Q: The target is the bacterial DUF2087 domain-containing protein, and the binder is an antibody Fv.
Target: MPQLNLDDIPVAEQESILRAFFKEGPDGPLQSYPAQDKKKFVVLVQIAKMFELGTTYKALDVNLKIKSRFEDVATLRRDLIEFGLFERTPDGKEYRRLI
Starting antibody: VH: EVQLQQSGPELVKPGASVKVSCKASGYTFTDYLMYWVKQSHGKSLEWIGYIAPKKGVVSYNQKFKGKATLTVDKSSSTAFMHLNSLTSEDSAVYYCARSFFPSRTALAYWGQGTSVTVSS VL: DIVLTQSPASLAVSLGQRATISCKASQSLLAKSNNNLNWYQQKPGQPPKLLIYAASKLASAIPARFSGSGSGTDFTLNIHPVQEEDAATYYCQQSLQLPYTFGGGTKLEIK

Computed backbone of the complex, before any changes:
């Protein structure tokens, strides 16, 4: 499986991805969710910025924040974990932003 | 209970490579980052980097970029650290570690350590 | 990189007395109300053991004789009363920003 490292993605490419998927600006709605893992990663890093590092959030609070940016909350929430941006308790009730 | 079991000690020559393994049990492997830490004899600890197992997302301390490569095998719940082009400065005990939930990077779960000795 | 300076490098404390270990950061570790500083204990041949996180919070199953205090750049680990099993090296670690860094260690001896 190929590694994903944000440092290996040129800043110009990161900005191009963000412009393509956040057409109303990086703090606005996500227009669509990319199919490619590299593009997903860049988008998810931008989404994660809504959350404070090191703060524990209840699942409901995470859902509400994501809902303000994208309709498919479950997909983004799952991918935040899978891409290593968040971790969660075994019961799935609490989430924490890591990076 | 969370357990991290590391591979055994390595004695290698300068210029060689080594691959350290860290087998995890007692938790969902893909839900947590795996951190790697170096401790040279008689010295403090150095953070090497981490890997997010599900998608293979990595981050490295710049000091170890190019020296260390972190990978995982999700089917065996095992993390790996590959060290290349070894020199005597790479002789150390290497740990894998996982955070516990109340803290982002407070490392409560550690492997037993893998001693790597580079000798001519 | 954030530099953590521990003092003293070593100390000897009589059984039952107080051991005090200092960690000073090259920049503030306070983010809002969270002090991003952890303490570890390490005995020879063993991995580090987490004692304190967020400057002052006890990790699971750690005895109350361990306490942490401080904020910003100046942090202290206290052990009182010191027991035989507390002979070890103690490390502070910052978790504010990458790369995460450790102090140089303080060796505690009982006598």
């Amino acid at each position: 499986m190929p590694q994903l490292n944000l440092d290996d993605i040129p800043v110009a490419e990161q900005e191009s991805i963000l412009r393509a998927f956040f057409k109303e600006g990086p703090d606005g709605p996500l227009q669509s969710y990319p199919a490619q893992d590299k593009k997903k990663f860049v988008v998810l890093v931008q989404i994660a910025k809504m959350f404070e590092l090191g703060t524990t959030y209840k699942a409901l609070d995470v859902n509400l924040k994501i809902k303000s940016r994208f309709e498919d909350v479950a997909t983004l929430r799952r991918d935040l974990i899978e891409f290593g941006l968040f971790e969660r308790t075994p019961d799935g009730k609490e989430y924490r932003r890591l990076i | 209970e969370v357990q991290l079991q590391q591979s055994g000690p390595e004695l290698v020559k300068p210029g060689a490579s080594v691959k350290v393994s860290c087998k995890a049990s007692g938790y969902t492997f893909t839900d947590y980052l795996m951190y790697w830490v170096k401790q040279s004899h008689g010295k403090s600890l150095e953070w090497i980097g981490y890997i997010a197992p599900k998608k293979g997302v990595v981050s490295y301390n710049q000091k170890f970029k190019g020296k260390a490569t972190l990978t995982v095998d999700k089917s065996s719940s095992t993390a790996f650290m590959h060290l290349n082009s070894l020199t005597s400065e790479d002789s150390a005990v290497y740990y894998c570690a996982r955070s516990f939930f109340p803290s982002r990077t407070a490392l409560a779960y550690w492997g037993q350590g893998t001693s790597v000795t580079v000798s001519s | 990189d954030i530099v953590l300076t521990q003092s003293p490098a070593s100390l000897a404390v009589s059984l039952g007395q107080r051991a005090t270990i200092s960690c000073k950061a090259s920049q503030s570790l306070l983010a809002k109300s969270n002090n991003n500083l952890n303490w570890y204990q390490q005995k020879p041949g063993q991995p580090p053991k987490l004692l304190i996180y967020a400057a002052s919070k006890l990790a699971s199953a750690i005895p109350a004789r361990f306490s942490g205090s401080g904020s910003g750049t100046d942090f202290t680990l206290n052990i009182h009363p010191v027991q035989e099993e507390d002979a070890a090296t103690y490390y502070c670690q910052q978790s504010l920003q990458l790369p995460y860094t450790f102090g140089g260690g303080t060796k505690l001896e009982i006598k």
H: and L: mark its heavy and light chains, each numbered sequentially; residues without a prefix belong to the target. What do the verdicts rest on?

A: On computation alone: structures and outcomes are both modelled, with no assay behind them, so whether any of these antibodies really binds is unknown.

Q: How is binding affected by H:D31F + H:F100I, made on the starting antibody?

A: Negatively, and by a wide margin, in the prediction. The starting antibody remains the parent. H:Asp31, in CDR-H1, only grazes Ile81, and H:Phe100, in CDR-H3, has no steady target contact. With Phe31 and Ile100 in place, the model no longer settles on a trustworthy placement, so their new contacts can't be read. The pair swaps a charge for an aromatic ring and an aromatic ring for a smaller aliphatic chain. The modest old contacts don't explain so large a loss, and the two mutations can't be separated.

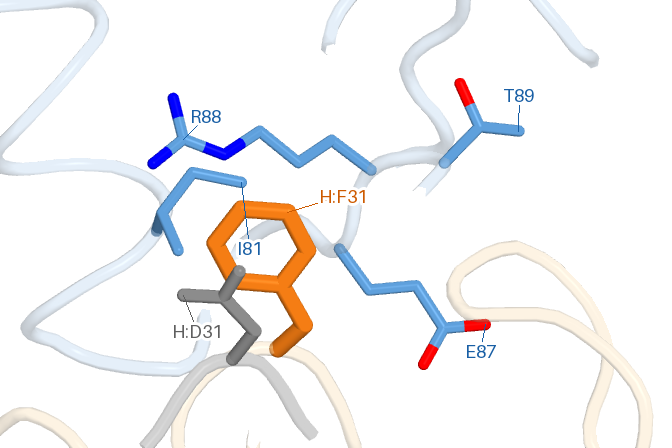
Close-up of H:D31F, with the old side chain in gray, the new one in orange and target residues Ile81, Glu87, Arg88 and Thr89 in blue. Each close-up shows one of several predicted models, with close polar atoms joined by dashes; a bond that most other predictions lack is treated as absent in the text.

Q: Say whether H:Y50I raises binding.

A: It doesn't; predicted binding is about flat, and the parent stays. H:Tyr50, in CDR-H2, packs against Ile99 near the target's C-terminus, while Ile50 only brushes it. Elsewhere, H:Tyr60 gains a hydrogen bond to Gln3 as the backbone of H:Leu70 loses one to the same residue. Ile is smaller than Tyr but still hydrophobic, which may be why this greasy spot tolerates it.

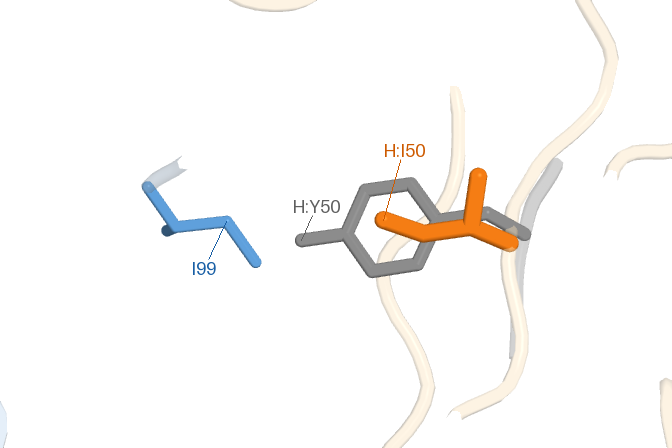
Close-up of H:Y50I beside target residue Ile99.

Q: Does the H:F100Y + H:R104K candidate retain less affinity for the target than the parent?

A: No, it is predicted to hold more, and it becomes the new parent. Both positions are in CDR-H3. H:Tyr100, like the Phe before it, makes no steady target contact. H:Arg104 has only a marginal contact with Arg96, whereas Lys104 hydrogen-bonds to Thr56. Lys keeps the positive charge, and its new polar contact may contribute to the gain. The mutations came together, though, so neither can be given the credit.

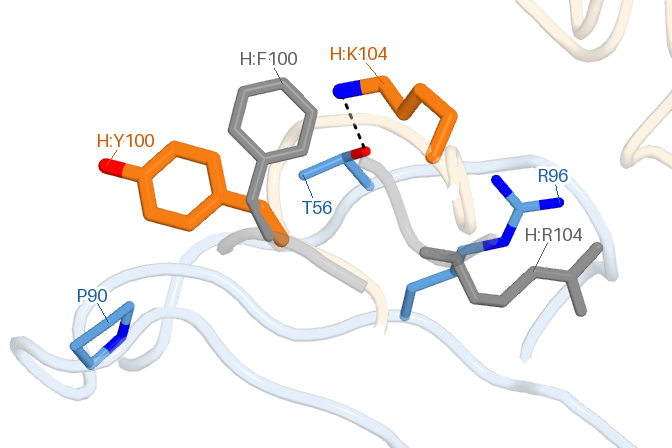
Close-up of H:R104K and H:F100Y, with target residues Thr56, Pro90 and Arg96.

Q: How is binding affected by L:L96Y, on that new parent?

A: Negatively, according to the model; the parent is kept. L:Leu96, in CDR-L3, lies lightly against Leu53, Gly54 and Arg96. Tyr96 still touches Leu53 and Gly54 lightly but loses Arg96. Tyr is bulkier and more polar than Leu, which may suit this spot less well, but such small contact changes don't really account for the drop.

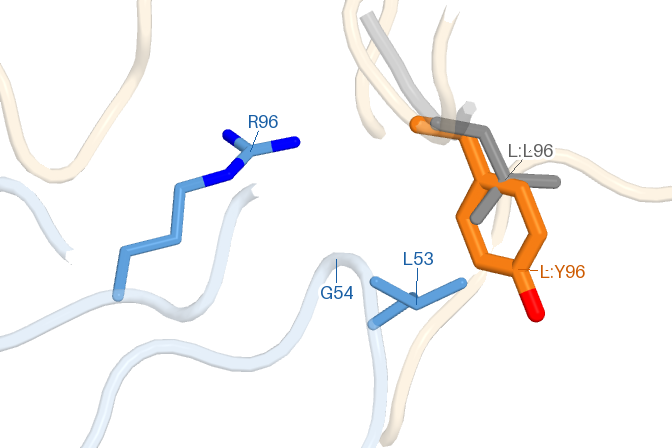
Close-up of L:L96Y near target residues Leu53, Gly54 and Arg96.

Q: Say whether H:V57F raises binding.

A: It doesn't; it is predicted to lower it, so the parent is unchanged. H:Val57, in CDR-H2, packs on Leu4, Phe41 and Phe83. Phe57 keeps all three and adds Gly84 and Ile99. Yet the backbone pairing between H:Gly56 and Leu4 disappears, H:Val58 no longer packs on Asn5, and H:Lys55 ends up near the like-charged Lys40. A plausible reading is that the larger ring fills the greasy pocket at its neighbors' expense.

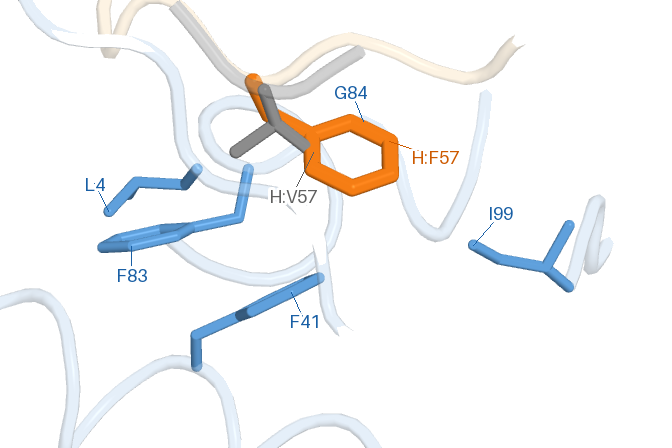
Close-up of H:V57F with target residues Leu4, Phe41, Phe83, Gly84 and Ile99.

Q: Does the H:K55Y candidate retain less affinity for the target than the parent?

A: Yes, it is predicted to retain less, and the parent stands. H:Lys55, in CDR-H2, forms a salt bridge with Asp37 and packs on Glu82 and Phe83. Tyr55 packs on all three but has no charge with which to replace the salt bridge. In CDR-H3, H:Lys104 newly packs on Glu87 and Arg88, and H:Thr105 on Arg96, without rescuing the result. Losing a positive charge beside acidic residues is the likely cost.

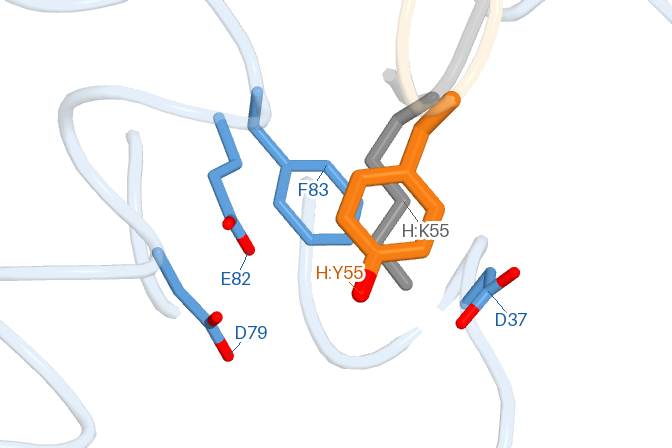
Close-up of H:K55Y with target residues Asp37, Asp79, Glu82 and Phe83.

Q: How is binding affected by L:N36I?

A: Negatively, the model predicts, and the parent is retained. The side chain of L:Asn36, in CDR-L1, hydrogen-bonds to the backbone of Gly54 and to Arg96, and also packs on Gly54. Ile36 merely skims Leu53. Far from there, H:Lys65 trades a salt bridge with Asp7 for one with Asp8. Ile's side chain cannot hydrogen-bond, so the lost polar contacts probably matter most.

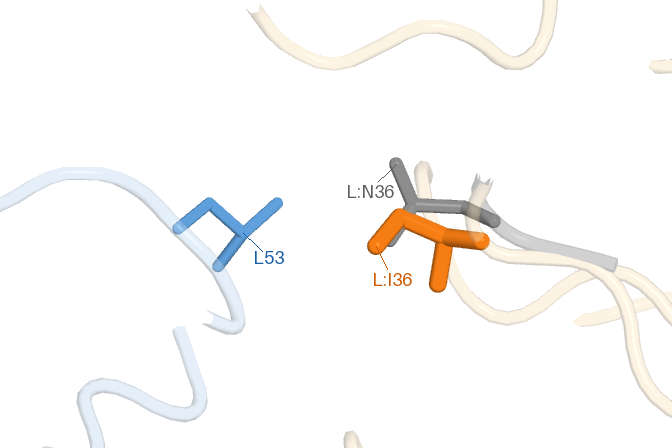
Close-up of L:N36I with target residue Leu53.

Q: Say whether L:N36G + L:Y100M raises binding.

A: It doesn't; predicted binding falls, leaving the parent in place. Gly36 has no side chain to replace Asn's contacts with Gly54 and Arg96, and L:Asn34 also loses its hydrogen bond to the Gly54 backbone. L:Tyr100, in CDR-L3, has a slight contact with Leu98 that Met100 doesn't keep. The lost hydrogen bonds are a reasonable suspect, but this pair alone cannot show how much each mutation costs.

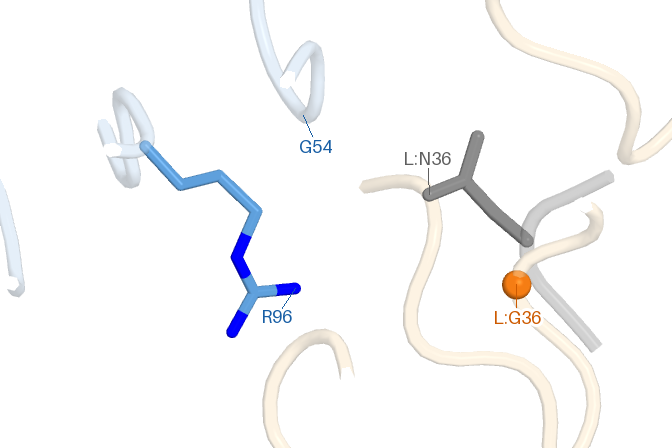
Close-up of L:N36G with target residues Gly54 and Arg96.

Q: Does the L:Y100A candidate, with L:Asn36 left intact, retain less affinity for the target than the parent?

A: Yes, less is predicted to remain, so the parent holds its place. L:Tyr100 loses its light touch on Leu98 when cut back to Ala, which reaches nothing steadily. Removing a large aromatic side chain may leave this edge less well filled, though so faint a contact is thin evidence for the drop.

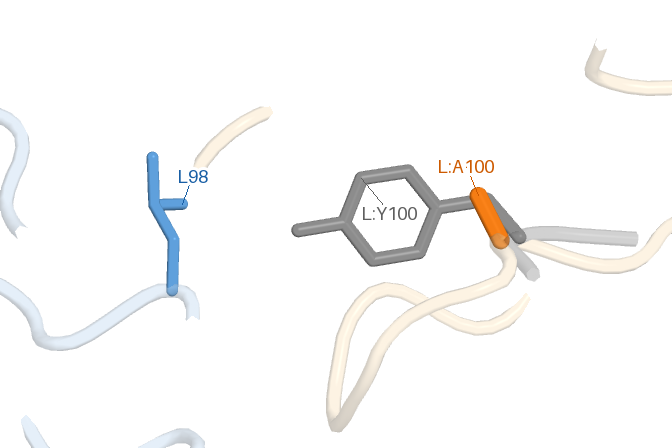
Close-up of L:Y100A with target residue Leu98.

Q: How is binding affected by H:Y35V?

A: It isn't, really: the prediction is about level, and the parent carries on. H:Tyr35, in CDR-H1, hydrogen-bonds to Glu87; Val35 cannot, and makes no steady target contact. H:Lys54 also loses a salt bridge with Glu82. Against that, H:Thr105 now packs on Arg96 and L:Ala31 on Thr55. These gains may offset the losses, which would make the Tyr35 hydrogen bond dispensable.

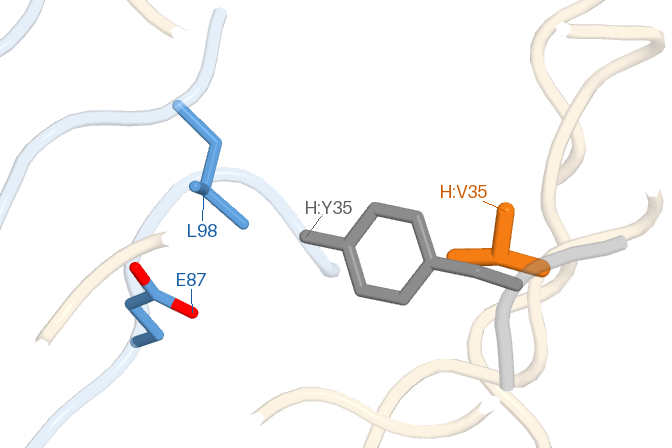
Close-up of H:Y35V with target residues Glu87 and Leu98.

Q: Say whether H:L33F raises binding.

A: It doesn't; it is predicted to lower it, and the parent remains. H:Leu33, in CDR-H1, packs on Glu87 and Leu98. Phe33 keeps both and reaches Gly84 and Phe86 as well. More contact goes with a worse prediction here; the bulkier ring may fit this spot poorly, but the contacts don't show why.

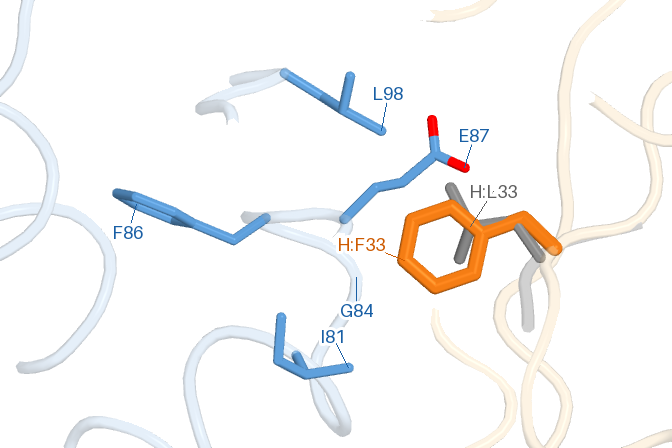
Close-up of H:L33F with target residues Ile81, Gly84, Phe86, Glu87 and Leu98.

Q: Does the H:A108S candidate retain less affinity for the target than the parent?

A: No, more is predicted, and this candidate becomes the new parent. Position 108 is in CDR-H3, but neither Ala nor Ser there touches the target steadily. Ser adds a small polar hydroxyl, so any benefit is probably indirect, perhaps through the loop itself. The contacts don't explain it.

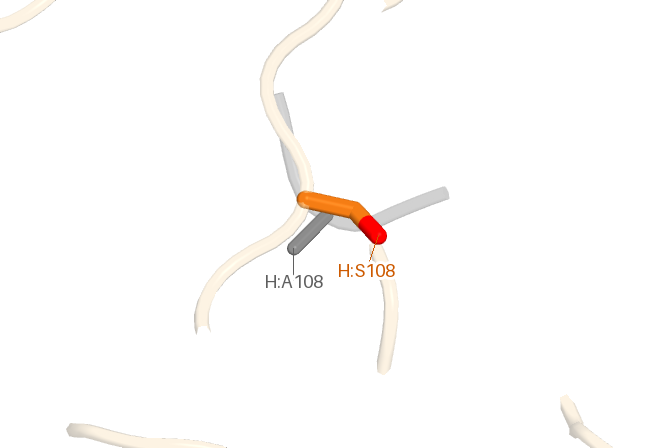
Close-up of H:A108S, with no target residue close enough to be drawn.

Q: How is binding affected by H:K55R, on this updated parent?

A: It isn't, really; the model calls it about even, so the parent is not replaced. H:Lys55 has its salt bridge with Asp37 and its packing on Glu82 and Phe83. Arg55 keeps these and adds salt bridges with Asp79 and Glu82, but also sits near Lys40, a like charge. Keeping the positive charge seems to be enough to hold the prediction level, and the added repulsion may cancel the extra attraction.

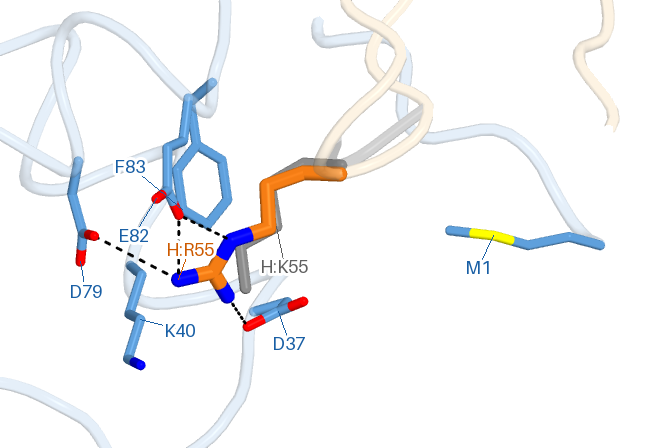
Close-up of H:K55R with target residues Met1, Asp37, Lys40, Asp79, Glu82 and Phe83.

Q: Say whether H:V58Y raises binding.

A: It doesn't; predicted binding drops sharply, and the parent stays. H:Val58, in CDR-H2, packs on Gln3 and Asn5 while its backbone pairs with that of Leu4. Tyr58 keeps all this, packs on Leu4 too, and gains a backbone hydrogen bond to Asn5. Nearby, H:Tyr60 packs on Asn5 and H:Thr71 on Gln3. But H:Lys65 loses its salt bridge with Asp7, and the backbone of H:Leu70 its hydrogen bond to Gln3. The much larger side chain may disturb this edge, although the lost contacts alone hardly explain so big a fall.

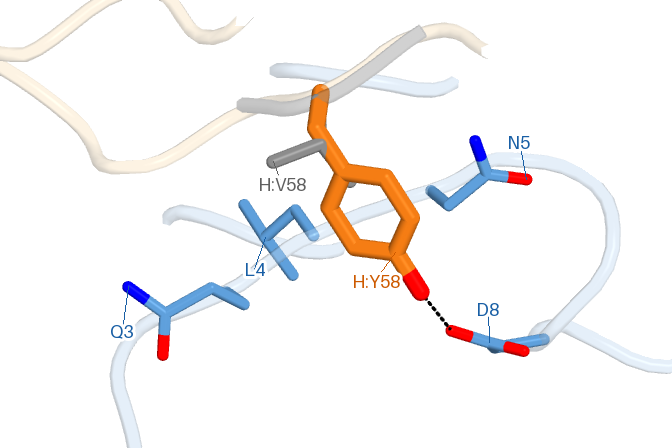
Close-up of H:V58Y with target residues Gln3, Leu4, Asn5 and Asp8.

Q: Does the H:L107I candidate retain less affinity for the target than the parent?

A: No, it is predicted to hold more, and it takes over as the parent. H:Leu107 is in CDR-H3 without a steady target contact, and so is Ile107. The two are equally greasy and similar in size but branch differently, so a subtle effect on the loop is possible. Nothing in the contacts confirms it.

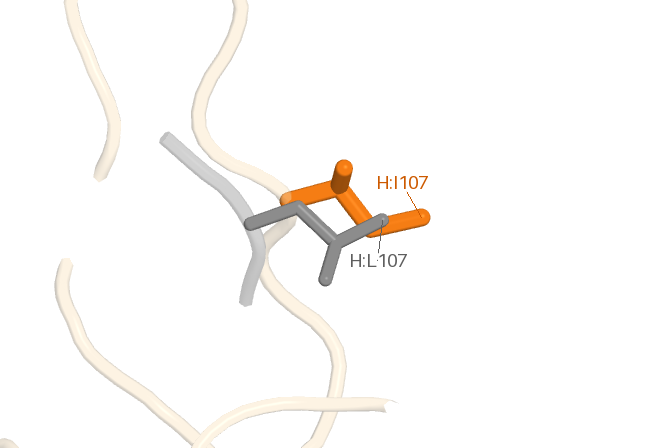
Close-up of H:L107I, with no target residue close enough to be drawn.

Q: How is binding affected by L:N36Q, on this latest parent?

A: Negatively, by the model's reckoning, so the parent is kept. L:Asn36 hydrogen-bonds to the backbone of Gly54 and packs on that residue. Gln36 keeps the hydrogen bond but not the packing, and L:Asn34 loses its own bond to the Gly54 backbone. Gln has the same amide on a longer chain, so length, as well as polarity, seems to matter here.

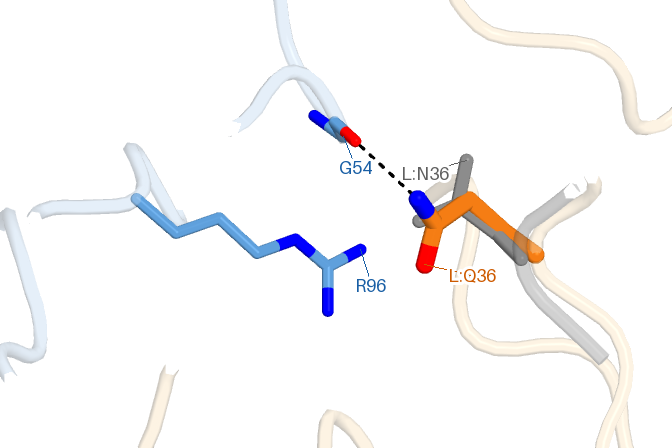
Close-up of L:N36Q with target residues Gly54 and Arg96.

Q: Which design is the overall best?

A: The one carrying H:F100Y + H:R104K + H:A108S + H:L107I, predicted to be far better than the starting antibody. Its modelled interface is confident, though the Lys104 bond to Thr56 is not among its main contacts.
Best antibody: VH: EVQLQQSGPELVKPGASVKVSCKASGYTFTDYLMYWVKQSHGKSLEWIGYIAPKKGVVSYNQKFKGKATLTVDKSSSTAFMHLNSLTSEDSAVYYCARSYFPSKTAISYWGQGTSVTVSS VL: DIVLTQSPASLAVSLGQRATISCKASQSLLAKSNNNLNWYQQKPGQPPKLLIYAASKLASAIPARFSGSGSGTDFTLNIHPVQEEDAATYYCQQSLQLPYTFGGGTKLEIK

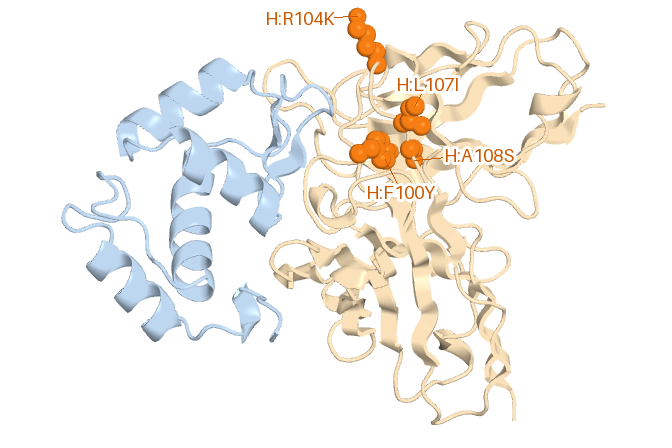
The whole final complex, with the target in pale blue, the binder in pale orange and the side chains that differ from the start as orange spheres.

Q: What does this target want from a binder?

A: The predictions favor a positive charge at H:55, facing Asp37 and Glu82: Lys and Arg come out level, while Tyr falls behind. They favor compact aliphatic side chains at H:33, H:57 and H:58, where Leu, Val and Val each beat a larger aromatic one, even when that one makes more contacts. At L:36 they favor Asn, short and polar, against Gly54; Ile and Gln both do worse, as does Gly, though Gly was only tried alongside L:Y100M. L:Tyr100 and L:Leu96 are best left alone, for reasons the contacts leave unclear.

H:50 and H:35 are more forgiving, since Ile and Val respectively cost little there. H:Phe101, never varied, packs broadly in the final model, from Thr56 to Arg96, and looks worth keeping. The CDR-H3 gains come largely from residues without steady target contact, so that loop merits small, conservative changes even away from the interface. What to avoid is bulk in the tight CDR-H1 and CDR-H2 spots, loss of charge at H:55, and the H:D31F + H:F100I pair, whose separate effects remain unknown.